Scientist: The target is a DUF2188 domain-containing protein from Halomonadaceae: MKLNIMHPLYVVAGLSSQSEPGNQWMPISTQTYPVQEVAEREAEKMARRARPHEQVGVIEYSADGARLVGQVHQGASA

The starting minibinder is: SPNALLMKGVGPLAKLNRWLKRVGRHAESYTSAQLRREARRVLRDAMREATPSQKEKIRRFRKVMDKVLERIYKALDQ

Here is the predicted structure of the unmutated complex.
């Protein structure tokens, strides 16, 4: 039986471009959201506080696994 | 600090993230009891392998991991 009734869960995640090969997107907040748009607004807010070498985005956890969704934001804080 | 929230995707934390991704993709292959046992084992192994700094990041990741797993457990138990 498929898990097609699993509702997606969204979390704000980050990635640093200064990291070694093998670096991957990881959650950077313990807050989760049932709506993608809310998580994306939070990601944009967090990107304003992130360093220029850091990227902030949203991970969707669903029955298809985990994937990056929406726009990736570069850090804007110096 | 934004840097304190970002995680390198290496070592025990990277292994946990990859495991959670695989579980989401193949959740139908588990019973909820099997998945709960495996989750406890992979978390224990990651904590044993982790440096003190990595342990804090694993604890933060665990909060997200637990929420994703609860969605999967509910789907498997239906």
């Amino acid at each position: 039986m498929k898990l097609n009734i699993m509702h997606p869960l969204y979390v704000v995640a980050g990635l640093s471009s200064q990291s070694e090969p093998g670096n991957q997107w990881m959650p950077i907040s313990t807050q989760t959201y049932p709506v993608q748009e809310v998580a994306e607004r939070e990601a944009e807010k967090m990107a304003r506080r992130a360093r220029p070498h850091e990227q902030v985005g949203v991970i969707e956890y669903s029955a298809d696994g985990a994937r990056l969704v929406g726009q990736v934001h570069q850090g804007a804080s110096a | 600090s934004p840097n304190a929230l970002l995680m390198k995707g290496v070592g025990p934390l990277a292994k946990l993230n990859r495991w959670l991704k695989r579980v989401g993709r193949h959740a139908e292959s588990y019973t909820s009891a099997q998945l709960r046992r495996e989750a406890r084992r992979v978390l224990r192994d990651a904590m044993r392998e982790a440096t003190p700094s990595q342990k804090e990041k694993i604890r933060r990741f665990r909060k997200v991991m637990d929420k994703v797993l609860e969605r999967i457990y509910k789907a498997l138990d239906q």

Colleague: All structures and outcomes here come from computation, not measurement.

Scientist: What do the binder substitutions Pro2Ala and Val64Ile do?

Colleague: Together they are predicted to be neutral, so the start remains the baseline. Ala2 rests against target Trp25, and Ile64, in helix 3, against target Val11, Pro27, Thr30 and Tyr61. The starting design cannot be placed reliably on the target, so there are no earlier contacts to compare.

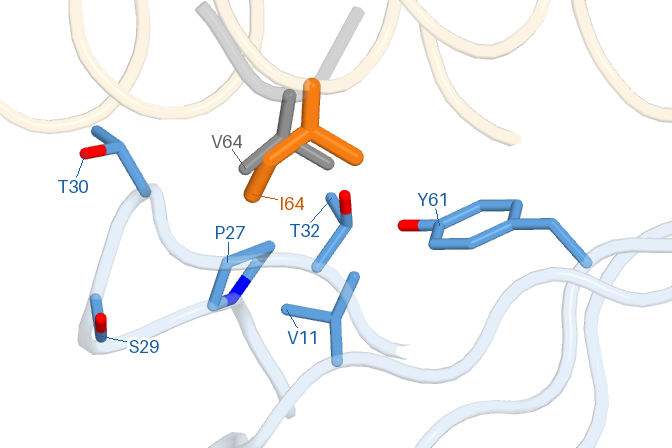
Val64Ile, with the old side chain gray, the new one orange, and target residues including Val11, Pro27, Thr30 and Tyr61 blue. Here and below, any dashes link polar atoms that lie close in one sampled model; the text counts only contacts that most of the models share.

Scientist: What about Lys21Thr, in helix 1?

Colleague: It is predicted to improve binding and becomes the baseline. The binder now has a credible placement, with Thr21 against target Ala66. A short side chain may fit beside that strand more easily than a long, positively charged lysine.

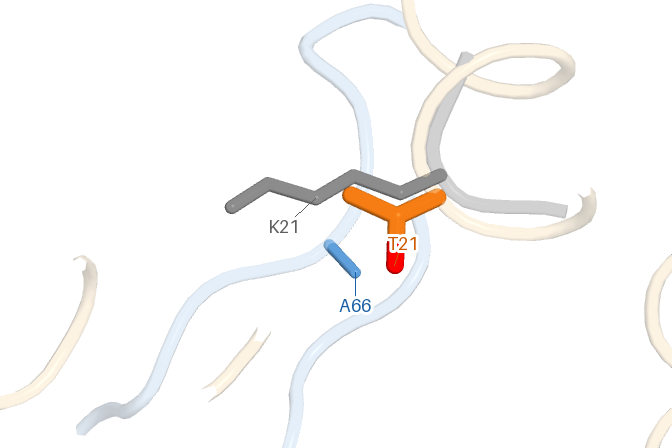
Lys21Thr beside target Ala66.

Scientist: And Ala27Gly, further along that helix?

Colleague: Predicted affinity is much higher, and the substitution is kept. Ala27 only grazes target Leu3, and Gly27 only grazes target Ile5. Elsewhere, binder Leu5 switches its backbone hydrogen bond from target Trp25 to Gln24, and binder Thr21 now hydrogen-bonds to the backbone of target Ala66. The binder seems to settle differently, but the contacts at position 27 don't explain so large an effect.

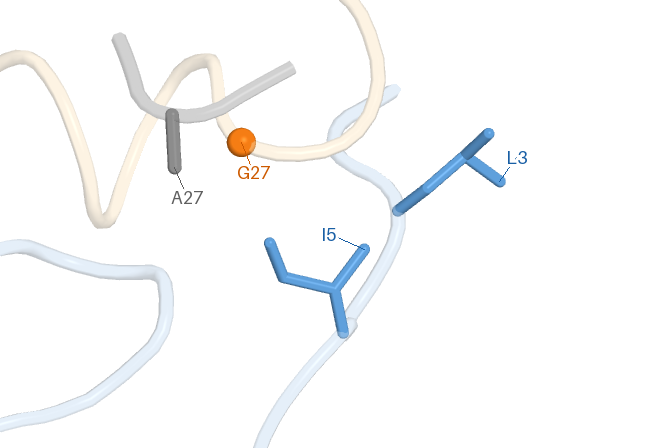
Ala27Gly with target Leu3 and Ile5.

Scientist: How does Lys57Glu fare in helix 3?

Colleague: It is expected to make little difference, and the baseline stands. Lys57 brushes target Asn23 and Met26, whereas glutamate packs against Met26, and binder Arg60 loses its packing with target Pro27. A positive charge seems dispensable here.

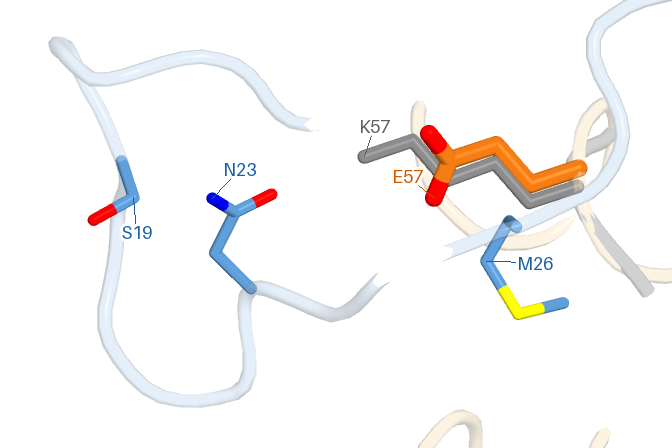
Lys57Glu with target Ser19, Asn23 and Met26.

Scientist: What happens with Pro2Asn and Ala75Val?

Colleague: The pair is predicted to be beneficial, and both are carried forward. In the opening loop, Asn2 keeps proline's contact with target Leu68 and adds a hydrogen bond to its backbone. Unlike proline, asparagine can donate such bonds. Val75, in helix 3, lies against target Ile5 as alanine does. Binder Asn3 and Arg25 also gain hydrogen bonds to target Ala66 and Lys2, respectively. Neither substitution can be credited alone.

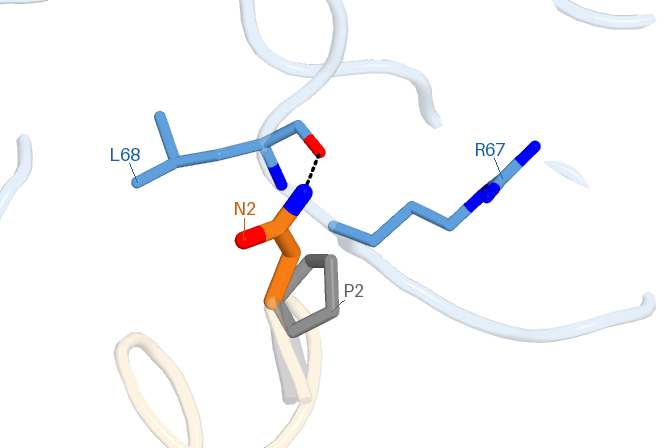
Pro2Asn with target Arg67 and Leu68.

Scientist: How about Gly24Phe with Ser53His?

Colleague: This candidate is predicted to impair binding severely and is dropped. In helix 1, Gly24 skims target Ile5, Ser62 and Ala63, while phenylalanine presses against target Tyr61 and Ser62. Position 53, in helix 3, hardly reaches target Glu20 either way. Despite gains elsewhere, binder Asn2 and Asn3 lose their hydrogen bonds to the target strand. The bulky ring may shift the binder, though its effect isn't isolated.

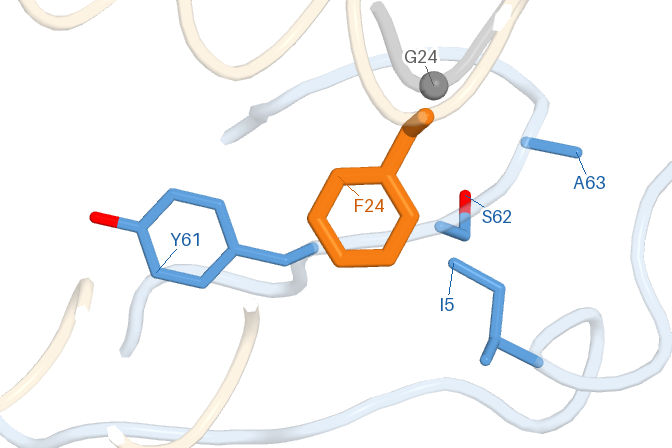
Gly24Phe with target Ile5, Tyr61, Ser62 and Ala63.

Scientist: And Val10Lys with Leu20Ala?

Colleague: They are expected to help, and both join the baseline. Loop position 10 stays at the fringe of target Gly22. In helix 1, Ala20 retains leucine's contact with target Tyr61, which binder Met65 now reaches too, and binder Lys57 gains a hydrogen bond to target Asn23. Perhaps the smaller alanine lets helix 3 approach, but Lys10 could also contribute.

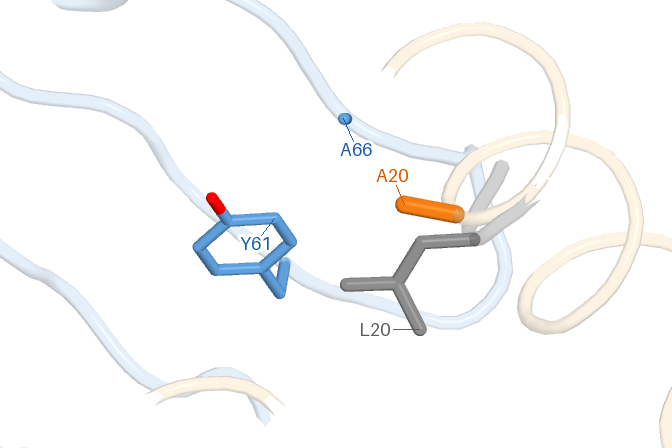
Leu20Ala with target Tyr61 and Ala66.

Scientist: What do Ser53Lys and Arg71Trp do in helix 3?

Colleague: Predicted affinity is about the same, so neither is kept. Ser53 hydrogen-bonds to target Glu20 in this baseline, while lysine finds no lasting partner. Arg71 bonds to the backbone of target His7 and Pro8 and touches Leu9; tryptophan instead lies against target Met6 and His7. New packing may offset the lost bonds.

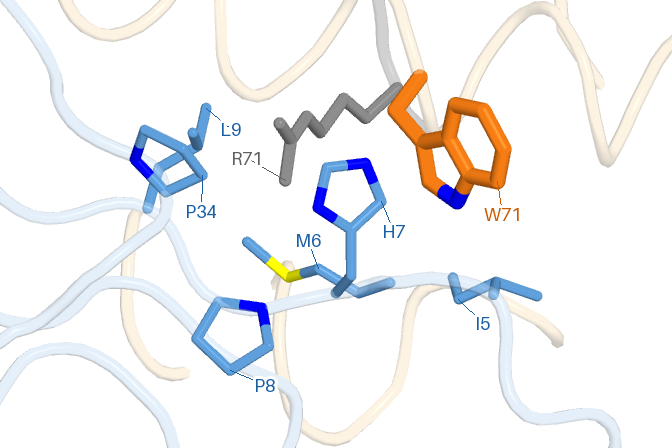
Arg71Trp with target residues including Met6, His7, Pro8 and Leu9.

Scientist: What about Leu5Ile and Lys8Arg, in the opening loop?

Colleague: They are predicted to be neutral, leaving the baseline unchanged. Both positions still hydrogen-bond to target Gln24 through their backbones, and Ile5 meets target Leu68 as leucine does. Bonds made by the main chain can plausibly survive such conservative changes.

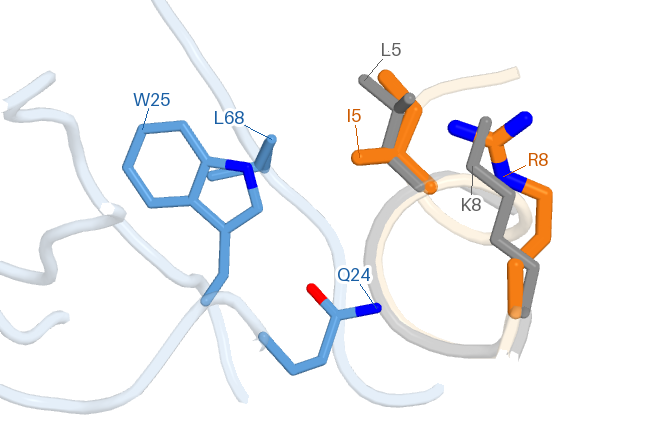
Leu5Ile and Lys8Arg with target Gln24, Trp25 and Leu68.

Scientist: How does Lys57Phe with Lys67Ala fare?

Colleague: Predicted affinity is far lower, and the baseline stays. There, Lys57 bonds to target Asn23 and lies against Met26, while Lys67, also in helix 3, bonds to the backbone of target Thr30 and touches Thr32. The candidate has no reliable bound arrangement. Losing either lysine's contacts, or both, could be responsible.

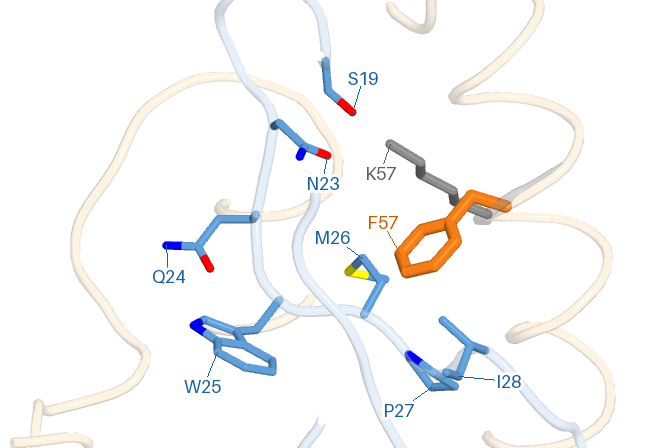
Lys57Phe laid onto the baseline's pose, with target residues including Asn23, Met26 and Pro27.

Scientist: And Thr21Trp with Val64Met?

Colleague: That pair is expected to hurt badly and is set aside. Trp21 touches target Gly65 and Ala66 but lacks threonine's hydrogen bond to the Ala66 backbone. Met64 keeps valine's contacts with target Val11, Pro27 and Tyr61 but loses Thr30. Binder Asn3 and Arg25 also lose bonds to the target backbone. Both replacements are larger, so either may crowd the interface.

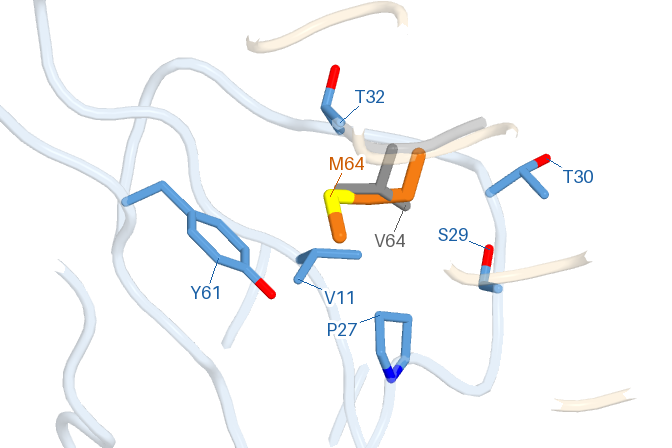
Val64Met with target residues including Val11, Pro27, Thr30 and Tyr61.

Scientist: What happens with Thr21Asp and Ser53Arg?

Colleague: Binding is predicted to stay about level, so neither is adopted. Asp21 gives up packing on target Gly65 but preserves the bond to the Ala66 backbone. Arg53 only brushes target Glu20, which again suggests that serine's hydrogen bond is dispensable.

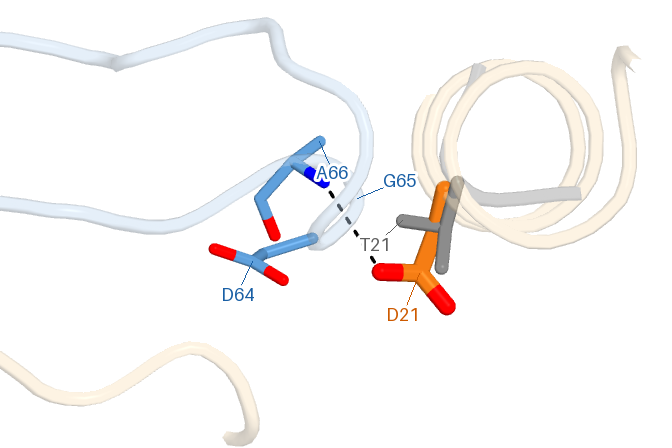
Thr21Asp with target Asp64, Gly65 and Ala66.

Scientist: What does Gly27Ala, restoring the starting residue, do?

Colleague: It is predicted to be neutral, and glycine stays. Alanine packs against target Ile5, which glycine only grazes, and binder Val68 gains contact with target Leu9. Glycine's large earlier advantage thus seems to depend on the rest of the sequence, which has since changed.

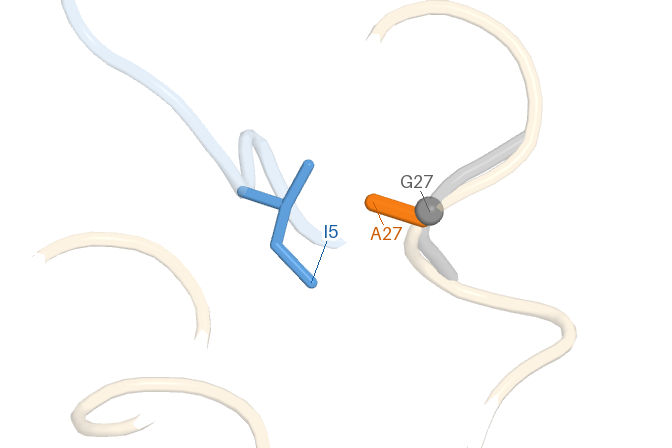
Gly27Ala beside target Ile5.

Scientist: And Arg71Trp alone?

Colleague: It is expected neither to help nor to hurt, so arginine remains. Hydrogen bonds to the backbone of target His7 and Pro8 again give way to packing on Met6 and His7. This target loop appears to accept either a hydrogen-bond donor or a broad aromatic surface.

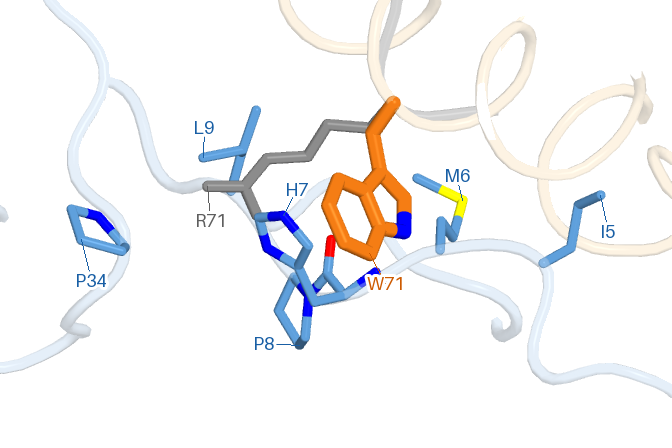
Arg71Trp with target Ile5, Met6, His7, Pro8, Leu9 and Pro34.

Scientist: How about Thr21Asp alone?

Colleague: Predicted affinity hardly moves, and threonine is retained. The bond to the backbone of target Ala66 persists without the Gly65 packing, and binder Leu76 gains contact with target Ile5. Being short and polar may be what matters at position 21.

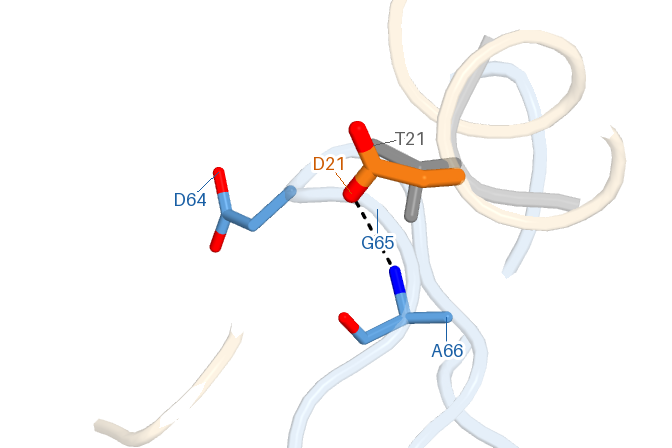
Thr21Asp beside target Asp64, Gly65 and Ala66.

Scientist: What about Lys57Trp?

Colleague: It is predicted to be neutral, and the baseline holds. Tryptophan trades the bond to target Asn23 for packing across target Gly14, Ser16, Met26, Pro27 and Ile28, while binder Leu5 loses contact with target Leu68. Broader contact need not raise predicted affinity. Since position 57 tolerates both glutamate and tryptophan, Lys67Ala is the likelier cause of the loss when paired with Lys57Phe, though no candidate isolates it.

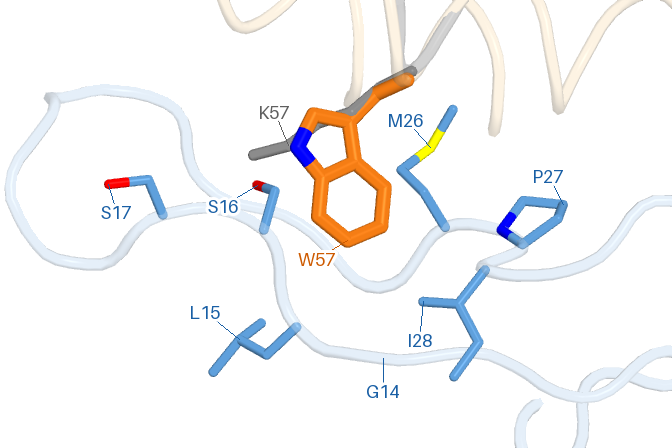
Lys57Trp with target residues including Gly14, Ser16, Met26, Pro27 and Ile28.

Scientist: Which candidate is best overall?

Colleague: The one carrying Pro2Asn, Val10Lys, Leu20Ala, Lys21Thr, Ala27Gly and Ala75Val. Its interface is confidently modelled, and its predicted binding is far better than the start's.

Its sequence is: SNNALLMKGKGPLAKLNRWATRVGRHGESYTSAQLRREARRVLRDAMREATPSQKEKIRRFRKVMDKVLERIYKVLDQ

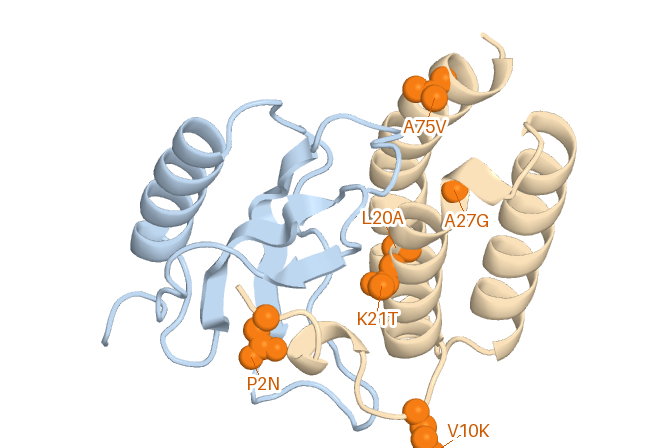
The final complex, with the target pale blue, the binder pale orange, and side chains that differ from the start as orange spheres.

Scientist: So what does this target want from a binder?

Colleague: The predictions favor nonpolar packing bordered by hydrogen bonds, many to the target's backbone. Binder Phe61, Val64, Met65 and Val68 cover the surface around target Met26, Pro27 and Tyr61, while binder Ile72 and Val75 meet target Ile5. In the opening loop, Asn2 and Asn3 bond to the target strand at Leu68 and Ala66, Leu6 packs against it, and the binder's backbone engages target Gln24.

In helix 1, they favor a short polar residue at 21 and, judging from paired substitutions, small residues at 20 and 24. In helix 3, they suggest keeping valine or isoleucine at 64 and lysine at 67, while 53, 57 and 71 accept some quite different side chains. The combinations to avoid are Gly24Phe with Ser53His, Thr21Trp with Val64Met, and Lys57Phe with Lys67Ala. The likely hazards are extra bulk where the helices lie close to the target and the loss of bonds to its backbone.